Scientist: The target is Immunity protein 35 from Gammaproteobacteria, possibly a single domain of it: MIARHEAKEFVETEIANYPKPESDRYIILDEETIEKEWGWVFFYTSEKWHQTQELKYAVAGNAPLIVERSTGNIVVTGTAEPVENYIKEYECSQSKNA

The starting binder is a nanobody: QVQLVESGGGLVQAGGSLRLSCAASGFIDGMIIDGWYRQAPGKQRELVAAIDNDGNIDYADFVKGRFTISRGNAKNTVYLQMNSLSVEDTAVYYCATFKFEGPYGYLLDYWGQGTQVTVSS

Computed backbone of the complex, before any changes:
């Protein structure tokens, strides 16, 4: 079992390795983090996009990241559907635990 | 939910023009960005042009005034007018629509299947 701040650190390490334009970085939107009994959903975006909203900084493919409370494993969601659909899909895949 | 379909690609001689169209099968409301991307064999997909709801436009540097992105009136259609084409413009062209997911700071991205543009010398 891990704490929320440990889960955030895992995500920060993961996204730091993602490709990004020079002079930009990915940031976690802490206020948007979703907490569930099984873990968290973290949202990240470009710092420049977040600050400016300029089209050249718009980020595609920045899928929210699930972190499992029990293991700390990261599960990548997607950007083709609302995040709620990916969460439902994840929860269905875990339904054997219910 | 939304399907994007490109059309208007084909074979054209250098110096020629093509107009690409992208039709959406569903309506996407809210804050959106429409864009054209391209991918040549062995290369990464790259931005060509983008346009947002307010009409702000961004072009890749290689466009150099040759291409124009626009939207159709009251329709889910986006165009790319391509003039002064050269062999280096040969690629599969994709349309994409990105929808803002509220305060989450992430974009839903919908992509078309692509249309081939081949520029011969």
């Amino acid at each position: 079992m891990i704490a929320r701040h440990e889960a955030k650190e895992f995500v920060e390490t993961e996204i730091a390795n993602y490709p990004k334009p020079e002079s930009d970085r990915y940031i976690i939107l802490d206020e948007e983090t979703i907490e569930k009994e099984w873990g968290w959903v973290f949202f990240y975006t470009s710092e420049k996009w977040h600050q400016t909203q300029e089209l050249k900084y718009a980020v595609a493919g920045n899928a929210p990241l699930i972190v499992e409370r029990s293991t700390g494993n990261i599960v990548v969601t997607g950007t083709a559907e609302p995040v709620e659909n990916y969460i439902k899909e994840y929860e269905c895949s875990q339904s054997k635990n219910a | 939910q939304v399907q994007l379909v490109e059309s208007g690609g084909g074979l054209v001689q250098a110096g020629g023009s093509l107009r690409l169209s992208c039709a959406a099968s569903g309506f996407i409301d809210g804050m959106i960005i429409d864009g054209w991307y391209r991918q040549a064999p062995g290369k990464q997909r790259e931005l060509v042009a983008a346009i947002d709801n307010d009409g702000n436009i961004d072009y890749a540097d290689f466009v150099k005034g040759r291409f124009t992105i626009s939207r159709g009136n009251a329709k889910n259609t986006v165009y790319l007018q391509m003039n002064s084409l050269s062999v280096e413009d040969t690629a599969v062209y994709y349309c994409a629509t990105f929808k803002f997911e509220g305060p989450y700071g992430y974009l839903l991205d919908y992509w078309g299947q692509g249309t081939q543009v081949t520029v011969s010398s």

Where is the site?

Colleague: It includes the target's helical residues W49, L55, V83 and E84, strand residue F43, and loops around Q53, A58 to P64 and T79 to P82. Numbering is sequential along each chain, without an antibody scheme. All structures and outcomes here are computed predictions, not laboratory measurements.

Scientist: What comes of changing the binder's Y to S at position 110, in CDR3?

Colleague: It is inferior to the start by the score. Neither version has a reliable placement on the target, so contacts cannot explain why.

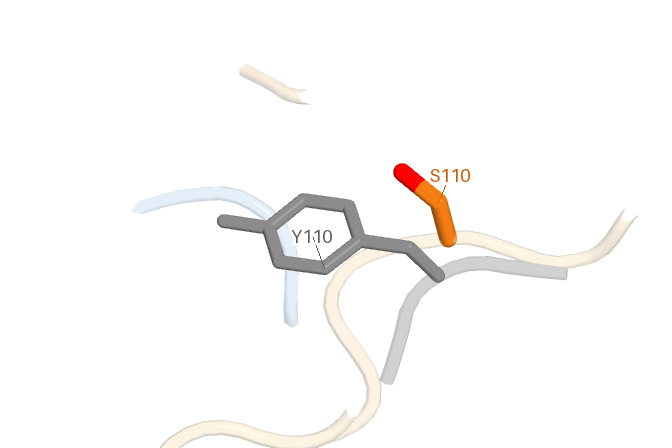
Y to S at position 110, with the old binder overlaid on the new pose, old side chain gray and new orange; target residues, otherwise blue, are too distant to appear. Throughout, dashed lines are the polar contacts of just the one model drawn; the text goes by what most predictions agree on, which may be fewer bonds.

Scientist: And I to W at position 51, in CDR2, with Y to K at position 104, in CDR3?

Colleague: That pair is also inferior. The placement remains uncertain, and the start is still the best design so far.

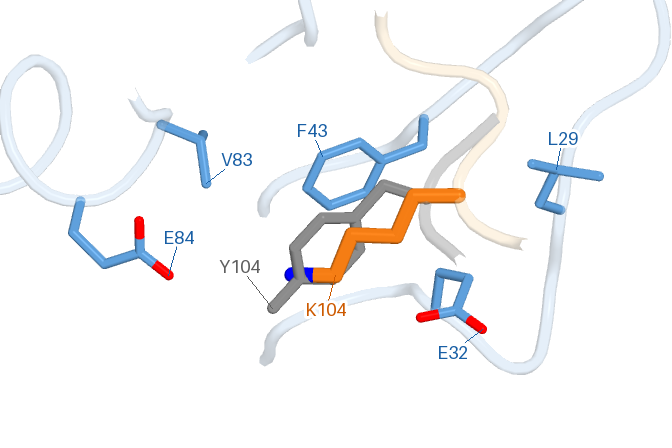
Y to K at position 104, with target F43, V83 and E84.

Scientist: What about L to F at position 107, in CDR3?

Colleague: By the score it is far superior, and it is kept. The nanobody now adopts a credible pose, with F107 against target W49, A58 and V59. A broad aromatic ring probably fills this hydrophobic patch better than leucine.

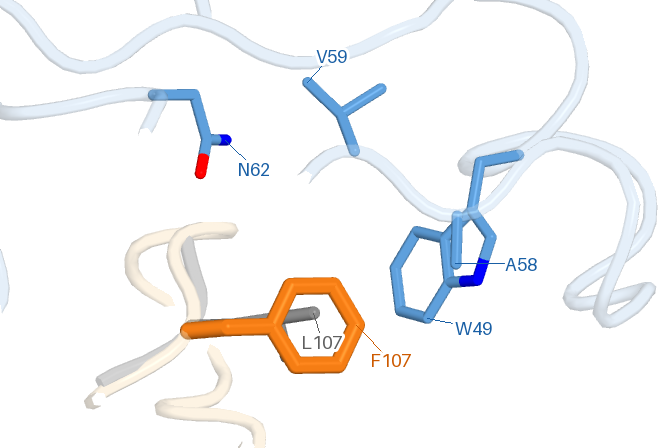
L to F at position 107, with target W49, A58 and V59.

Scientist: Staying in CDR3, F to I at position 100 and L to S at position 108?

Colleague: Far inferior to the best design so far. Beforehand, F100 rests on target W49, and L108 on target T79, E81 and P82; afterwards, no pose is dependable. Either smaller side chain could cost useful packing.

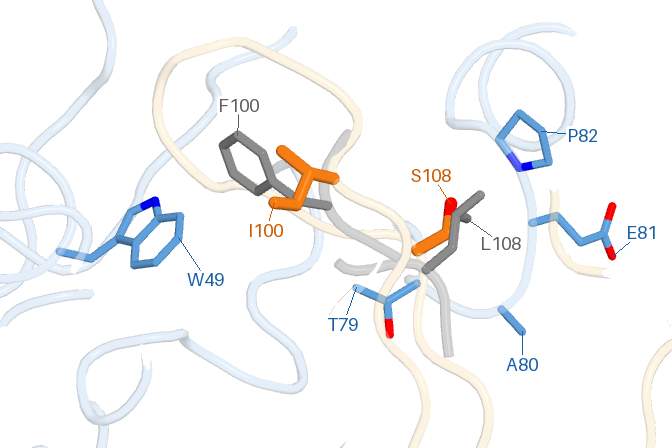
L to S at position 108 and F to I at position 100, with target W49, T79 and P82.

Scientist: How does I to W at position 51 fare with D to L at position 109, in CDR3?

Colleague: The result is far inferior, and the pose becomes uncertain. I51 only grazes target L55, whereas D109 hydrogen-bonds to target T79 through both backbone and side chain. Leucine cannot make that side-chain bond, though tryptophan's bulk may also hurt.

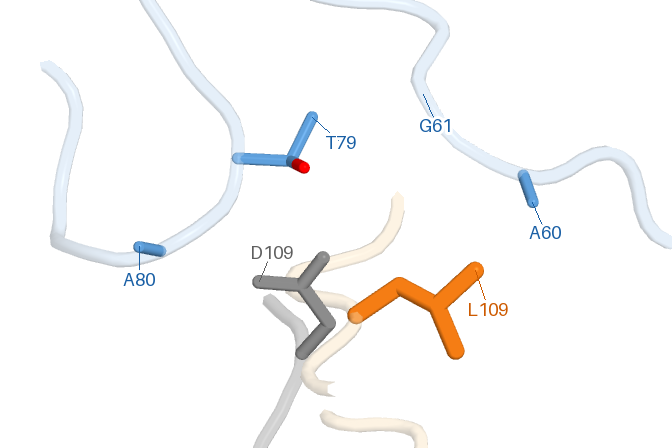
D to L at position 109, with target A60, G61 and T79.

Scientist: What does P to K at position 103, in CDR3, do?

Colleague: It is about level by the score and is not kept. Either residue lies against target E32, with no salt bridge appearing despite lysine's positive charge.

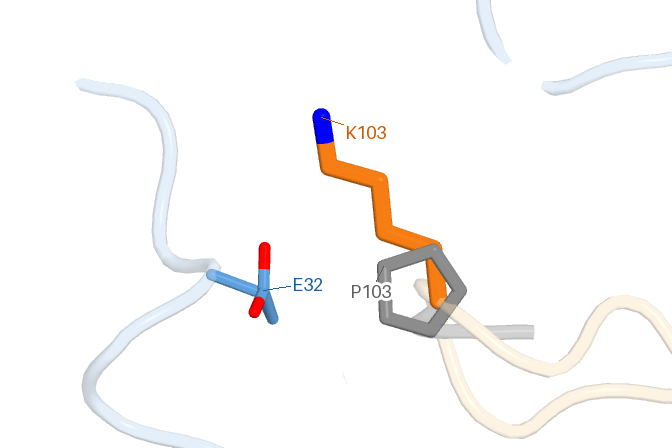
P to K at position 103, with target E32.

Scientist: And F to Y at position 107 with D to F at position 109?

Colleague: This round is far inferior, leaving no trustworthy pose. Tyrosine adds a hydroxyl to the ring that meets target W49, A58 and V59, while phenylalanine removes the carboxylate bonded to target T79. Either could be responsible.

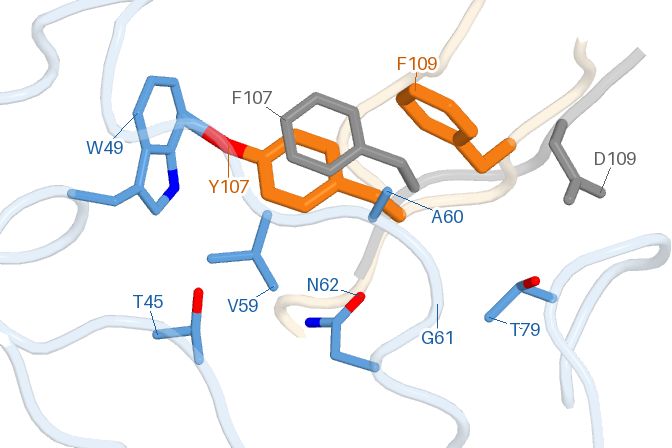
F to Y at position 107 and D to F at position 109, with target W49, V59 and T79.

Scientist: What about M to Y at position 31, in CDR1, with P to K at position 103?

Colleague: Superior by the score, so both carry forward. Position 31 still meets target W49 and position 103 target E32, while F107 loses target V59. Since the lysine alone makes little difference, the tyrosine probably helps, perhaps through aromatic packing.

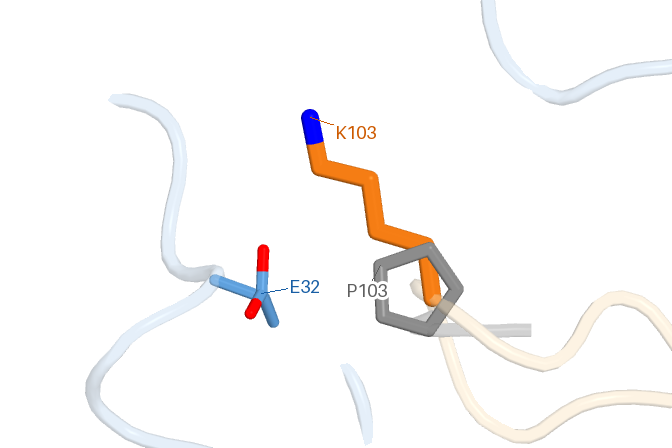
P to K at position 103, beside target E32.

Scientist: Then Y to F at position 31, with G to S at position 105, in CDR3?

Colleague: Those prove inferior. F31 only brushes target W49. Position 105 trades a hydrogen bond to target T45 for bonds to target E32, while K103 loses target E32 and Y106 loses target N62. The new bonds apparently fail to offset these losses.

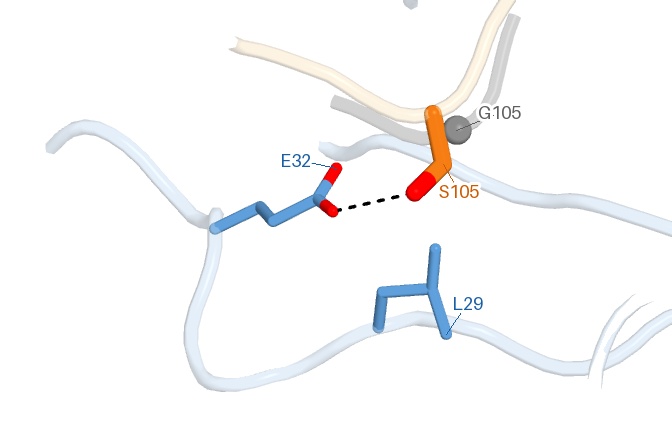
G to S at position 105, with target L29 and E32.

Scientist: How about N to W at position 56, in CDR2, and Y to K at position 106, in CDR3?

Colleague: The score rates that far inferior, and the placement becomes unreliable. N56 scarcely reaches target L55, but Y106 nestles among target F43, N62, P64 and V83, hydrogen-bonding to the V83 backbone. A charge plausibly suits that largely nonpolar pocket poorly, although the tryptophan may contribute.

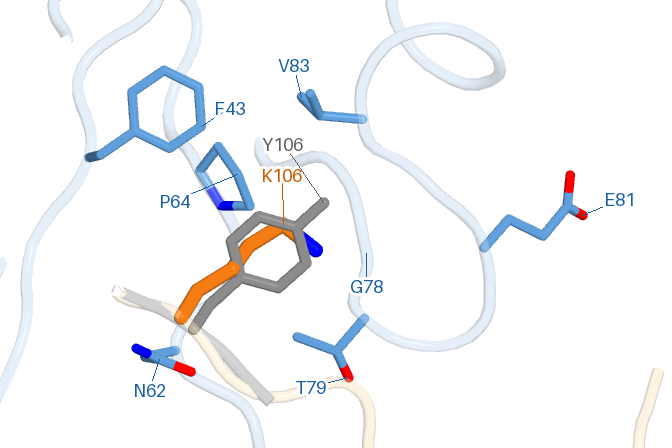
Y to K at position 106, with target F43, P64 and V83.

Scientist: And N to R at position 56, with E to D at position 101, in CDR3?

Colleague: This pair is superior and is kept. Arginine's long chain lies along target L55, and it hydrogen-bonds to the target's Q53 backbone. Position 101 has no lasting contact either way, making arginine the likelier cause. Elsewhere, binder I33, D52 and Y106 gain target W49, L55 and T79 respectively, while CDR3 gives up contacts with target E32 and N62.

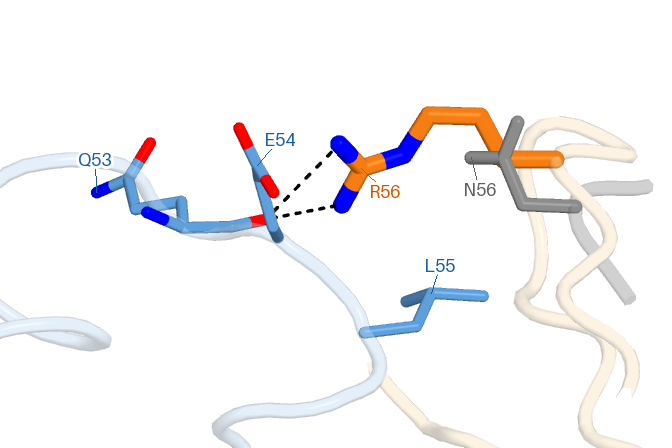
N to R at position 56, with target Q53, E54 and L55.

Scientist: What follows from F to L at position 98 and Y to I at position 106, both in CDR3?

Colleague: They are superior by the score, giving a new best design so far. L98 retains target A58 and A60; I106 retains target F43 and P64 but drops T79. Framework L47 gains target K56, binder A50 gains target L55, and D109 bonds to the target's G61 backbone, while Y31 and F100 lose their packing against target W49. Smaller side chains may let the nanobody settle differently, though their effects cannot be separated.

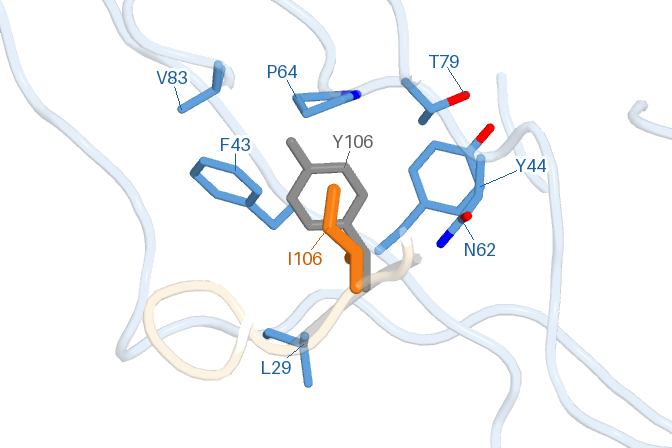
Y to I at position 106, with target F43, P64 and T79.

Scientist: Take F to A at position 107 with L to E at position 108.

Colleague: That combination is inferior. A107 loses target W49 and A58. E108 keeps target E81 and P82 but loses T79, and puts one acid beside another. Lost packing and charge repulsion are both plausible causes.

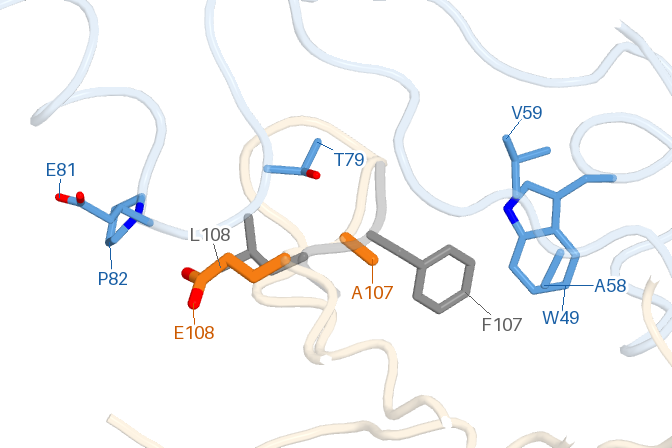
L to E at position 108 and F to A at position 107, with target W49, A58 and E81.

Scientist: What of R to N at position 56 and F to L at position 107?

Colleague: Far inferior by the score. N56 loses the bond to target Q53 and most contact with L55, while L107 meets target V59 instead of W49 and A58. Both losses may matter.

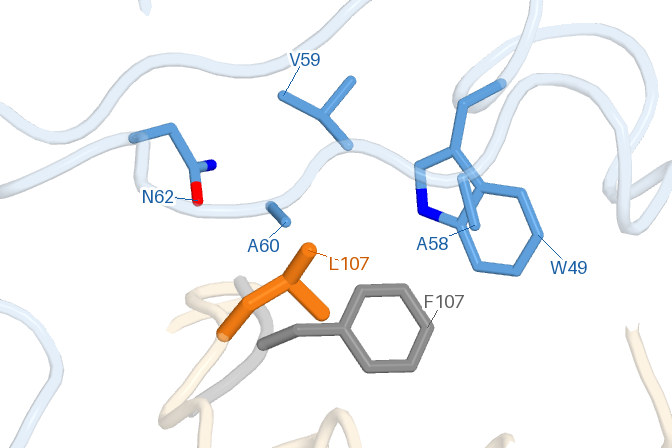
F to L at position 107, with target W49, A58 and V59.

Scientist: And R to K at position 56 with Y to G at position 104?

Colleague: These come out far inferior. Lysine preserves arginine's contacts, so suspicion falls on glycine. Y104 covers target I34, F43, V83 and E84 and hydrogen-bonds to E84; G104 offers only a backbone bond to target E32.

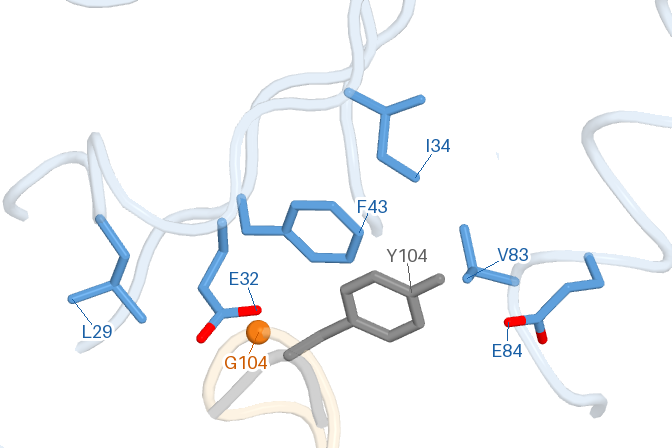
Y to G at position 104, with target E32, I34, F43 and E84.

Scientist: How do D to W at position 52, in CDR2, and I to W at position 106 fare?

Colleague: They are far inferior, with no convincing pose. D52 already sits against target L55, and I106 against target F43 and P64, so tryptophan may overcrowd either spot.

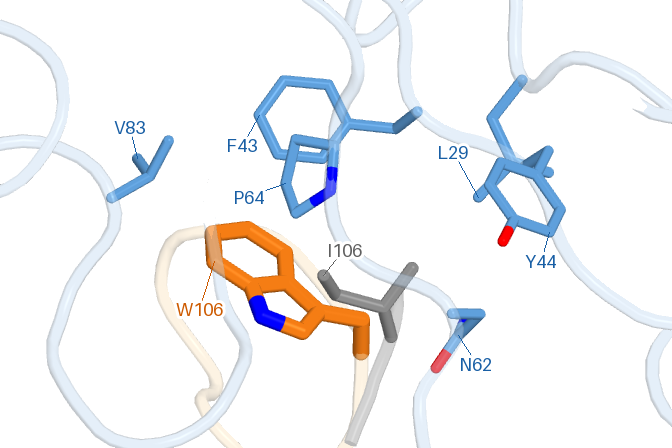
I to W at position 106, with target F43 and P64.

Scientist: What about Y to G at position 31 with Y to F at position 104?

Colleague: By the score, far inferior. Glycine gives up light contact with target W49 and L55. F104 keeps target I34, F43 and V83 but loses E84, hydrogen bond included. That suggests the hydroxyl matters, though glycine could also loosen CDR1.

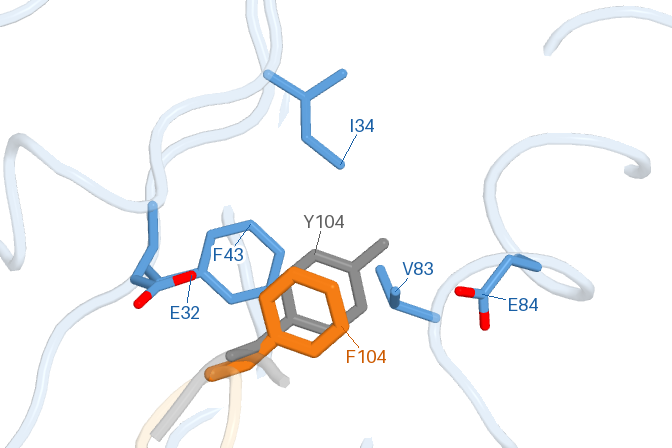
Y to F at position 104, with target I34, F43, V83 and E84.

Scientist: And R to N at position 56 alone?

Colleague: Even alone it is far inferior. The bond to the target's Q53 backbone disappears, contact with target L55 fades, and D109 leaves target A60. This round isolates arginine's value, which probably comes from its reach.

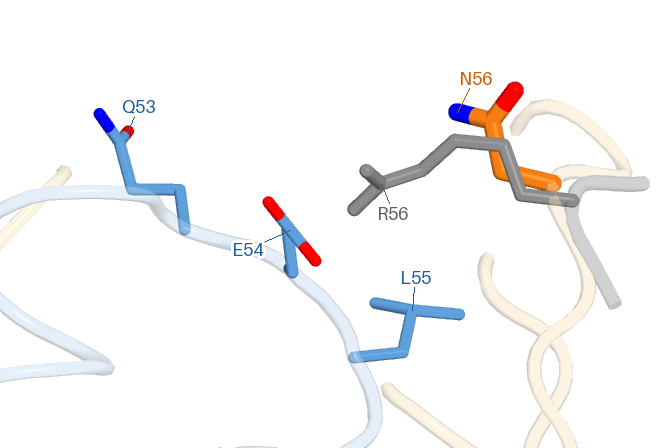
R to N at position 56, with target Q53, E54 and L55.

Scientist: What happens with I to G at position 33, in CDR1, and D to Q at position 109?

Colleague: The design is far inferior, and its pose moves. G33 loses target W49 and L55. Q109 keeps target A60 but loses the bonds to G61 and T79, and R56 detaches from target Q53 and L55. New contacts with target W49 and T45 apparently do not compensate, and either change could drive the shift.

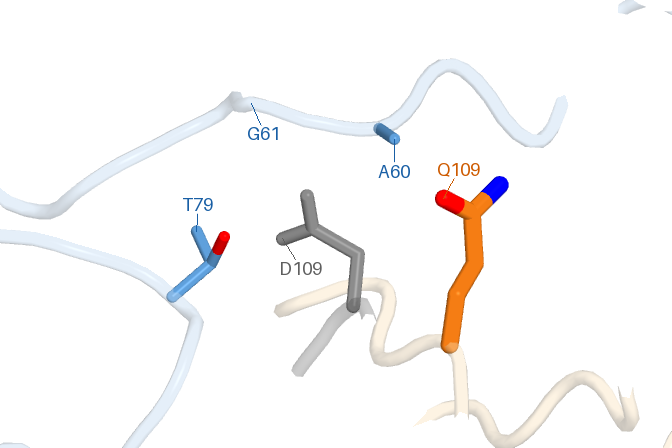
D to Q at position 109, with target A60, G61 and T79.

Scientist: Which design is best overall?

Colleague: The one carrying Y31, R56, L98, D101, K103, I106 and F107. It is far superior to the start by the score, with a confidently predicted interface: QVQLVESGGGLVQAGGSLRLSCAASGFIDGYIIDGWYRQAPGKQRELVAAIDNDGRIDYADFVKGRFTISRGNAKNTVYLQMNSLSVEDTAVYYCATLKFDGKYGIFLDYWGQGTQVTVSS

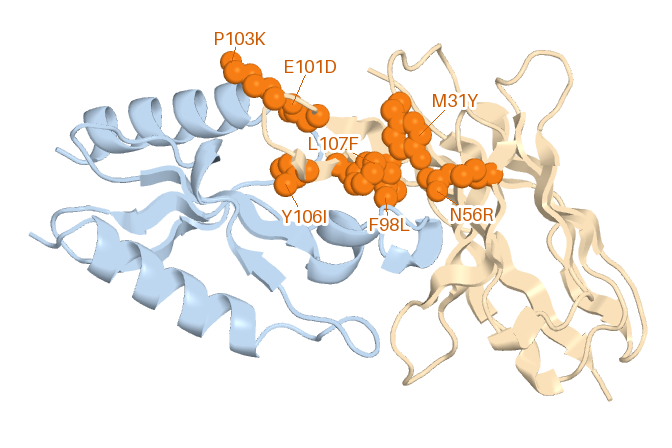
The final complex, target pale blue and binder pale orange, with side chains that differ from the start as orange spheres.

Scientist: So what does this target want from a binder?

Colleague: The predictions most clearly favor phenylalanine at binder position 107, against target W49 and A58, and arginine at 56, reaching past target L55 to the Q53 backbone. Single changes support both.

Paired changes suggest tyrosine at 104 for target F43, V83 and E84, aspartate at 109 for hydrogen bonds to target G61 and T79, and medium-sized hydrophobic residues at 33, 98, 106 and 108. K103 forms a modelled salt bridge with target E84 in the final design, though its benefit is unproven.

The predictions disfavor designs that shrink 33, 104 or 107 to tiny residues, put charge at 106 or 108, crowd 52 and 106 with tryptophan, or replace D109.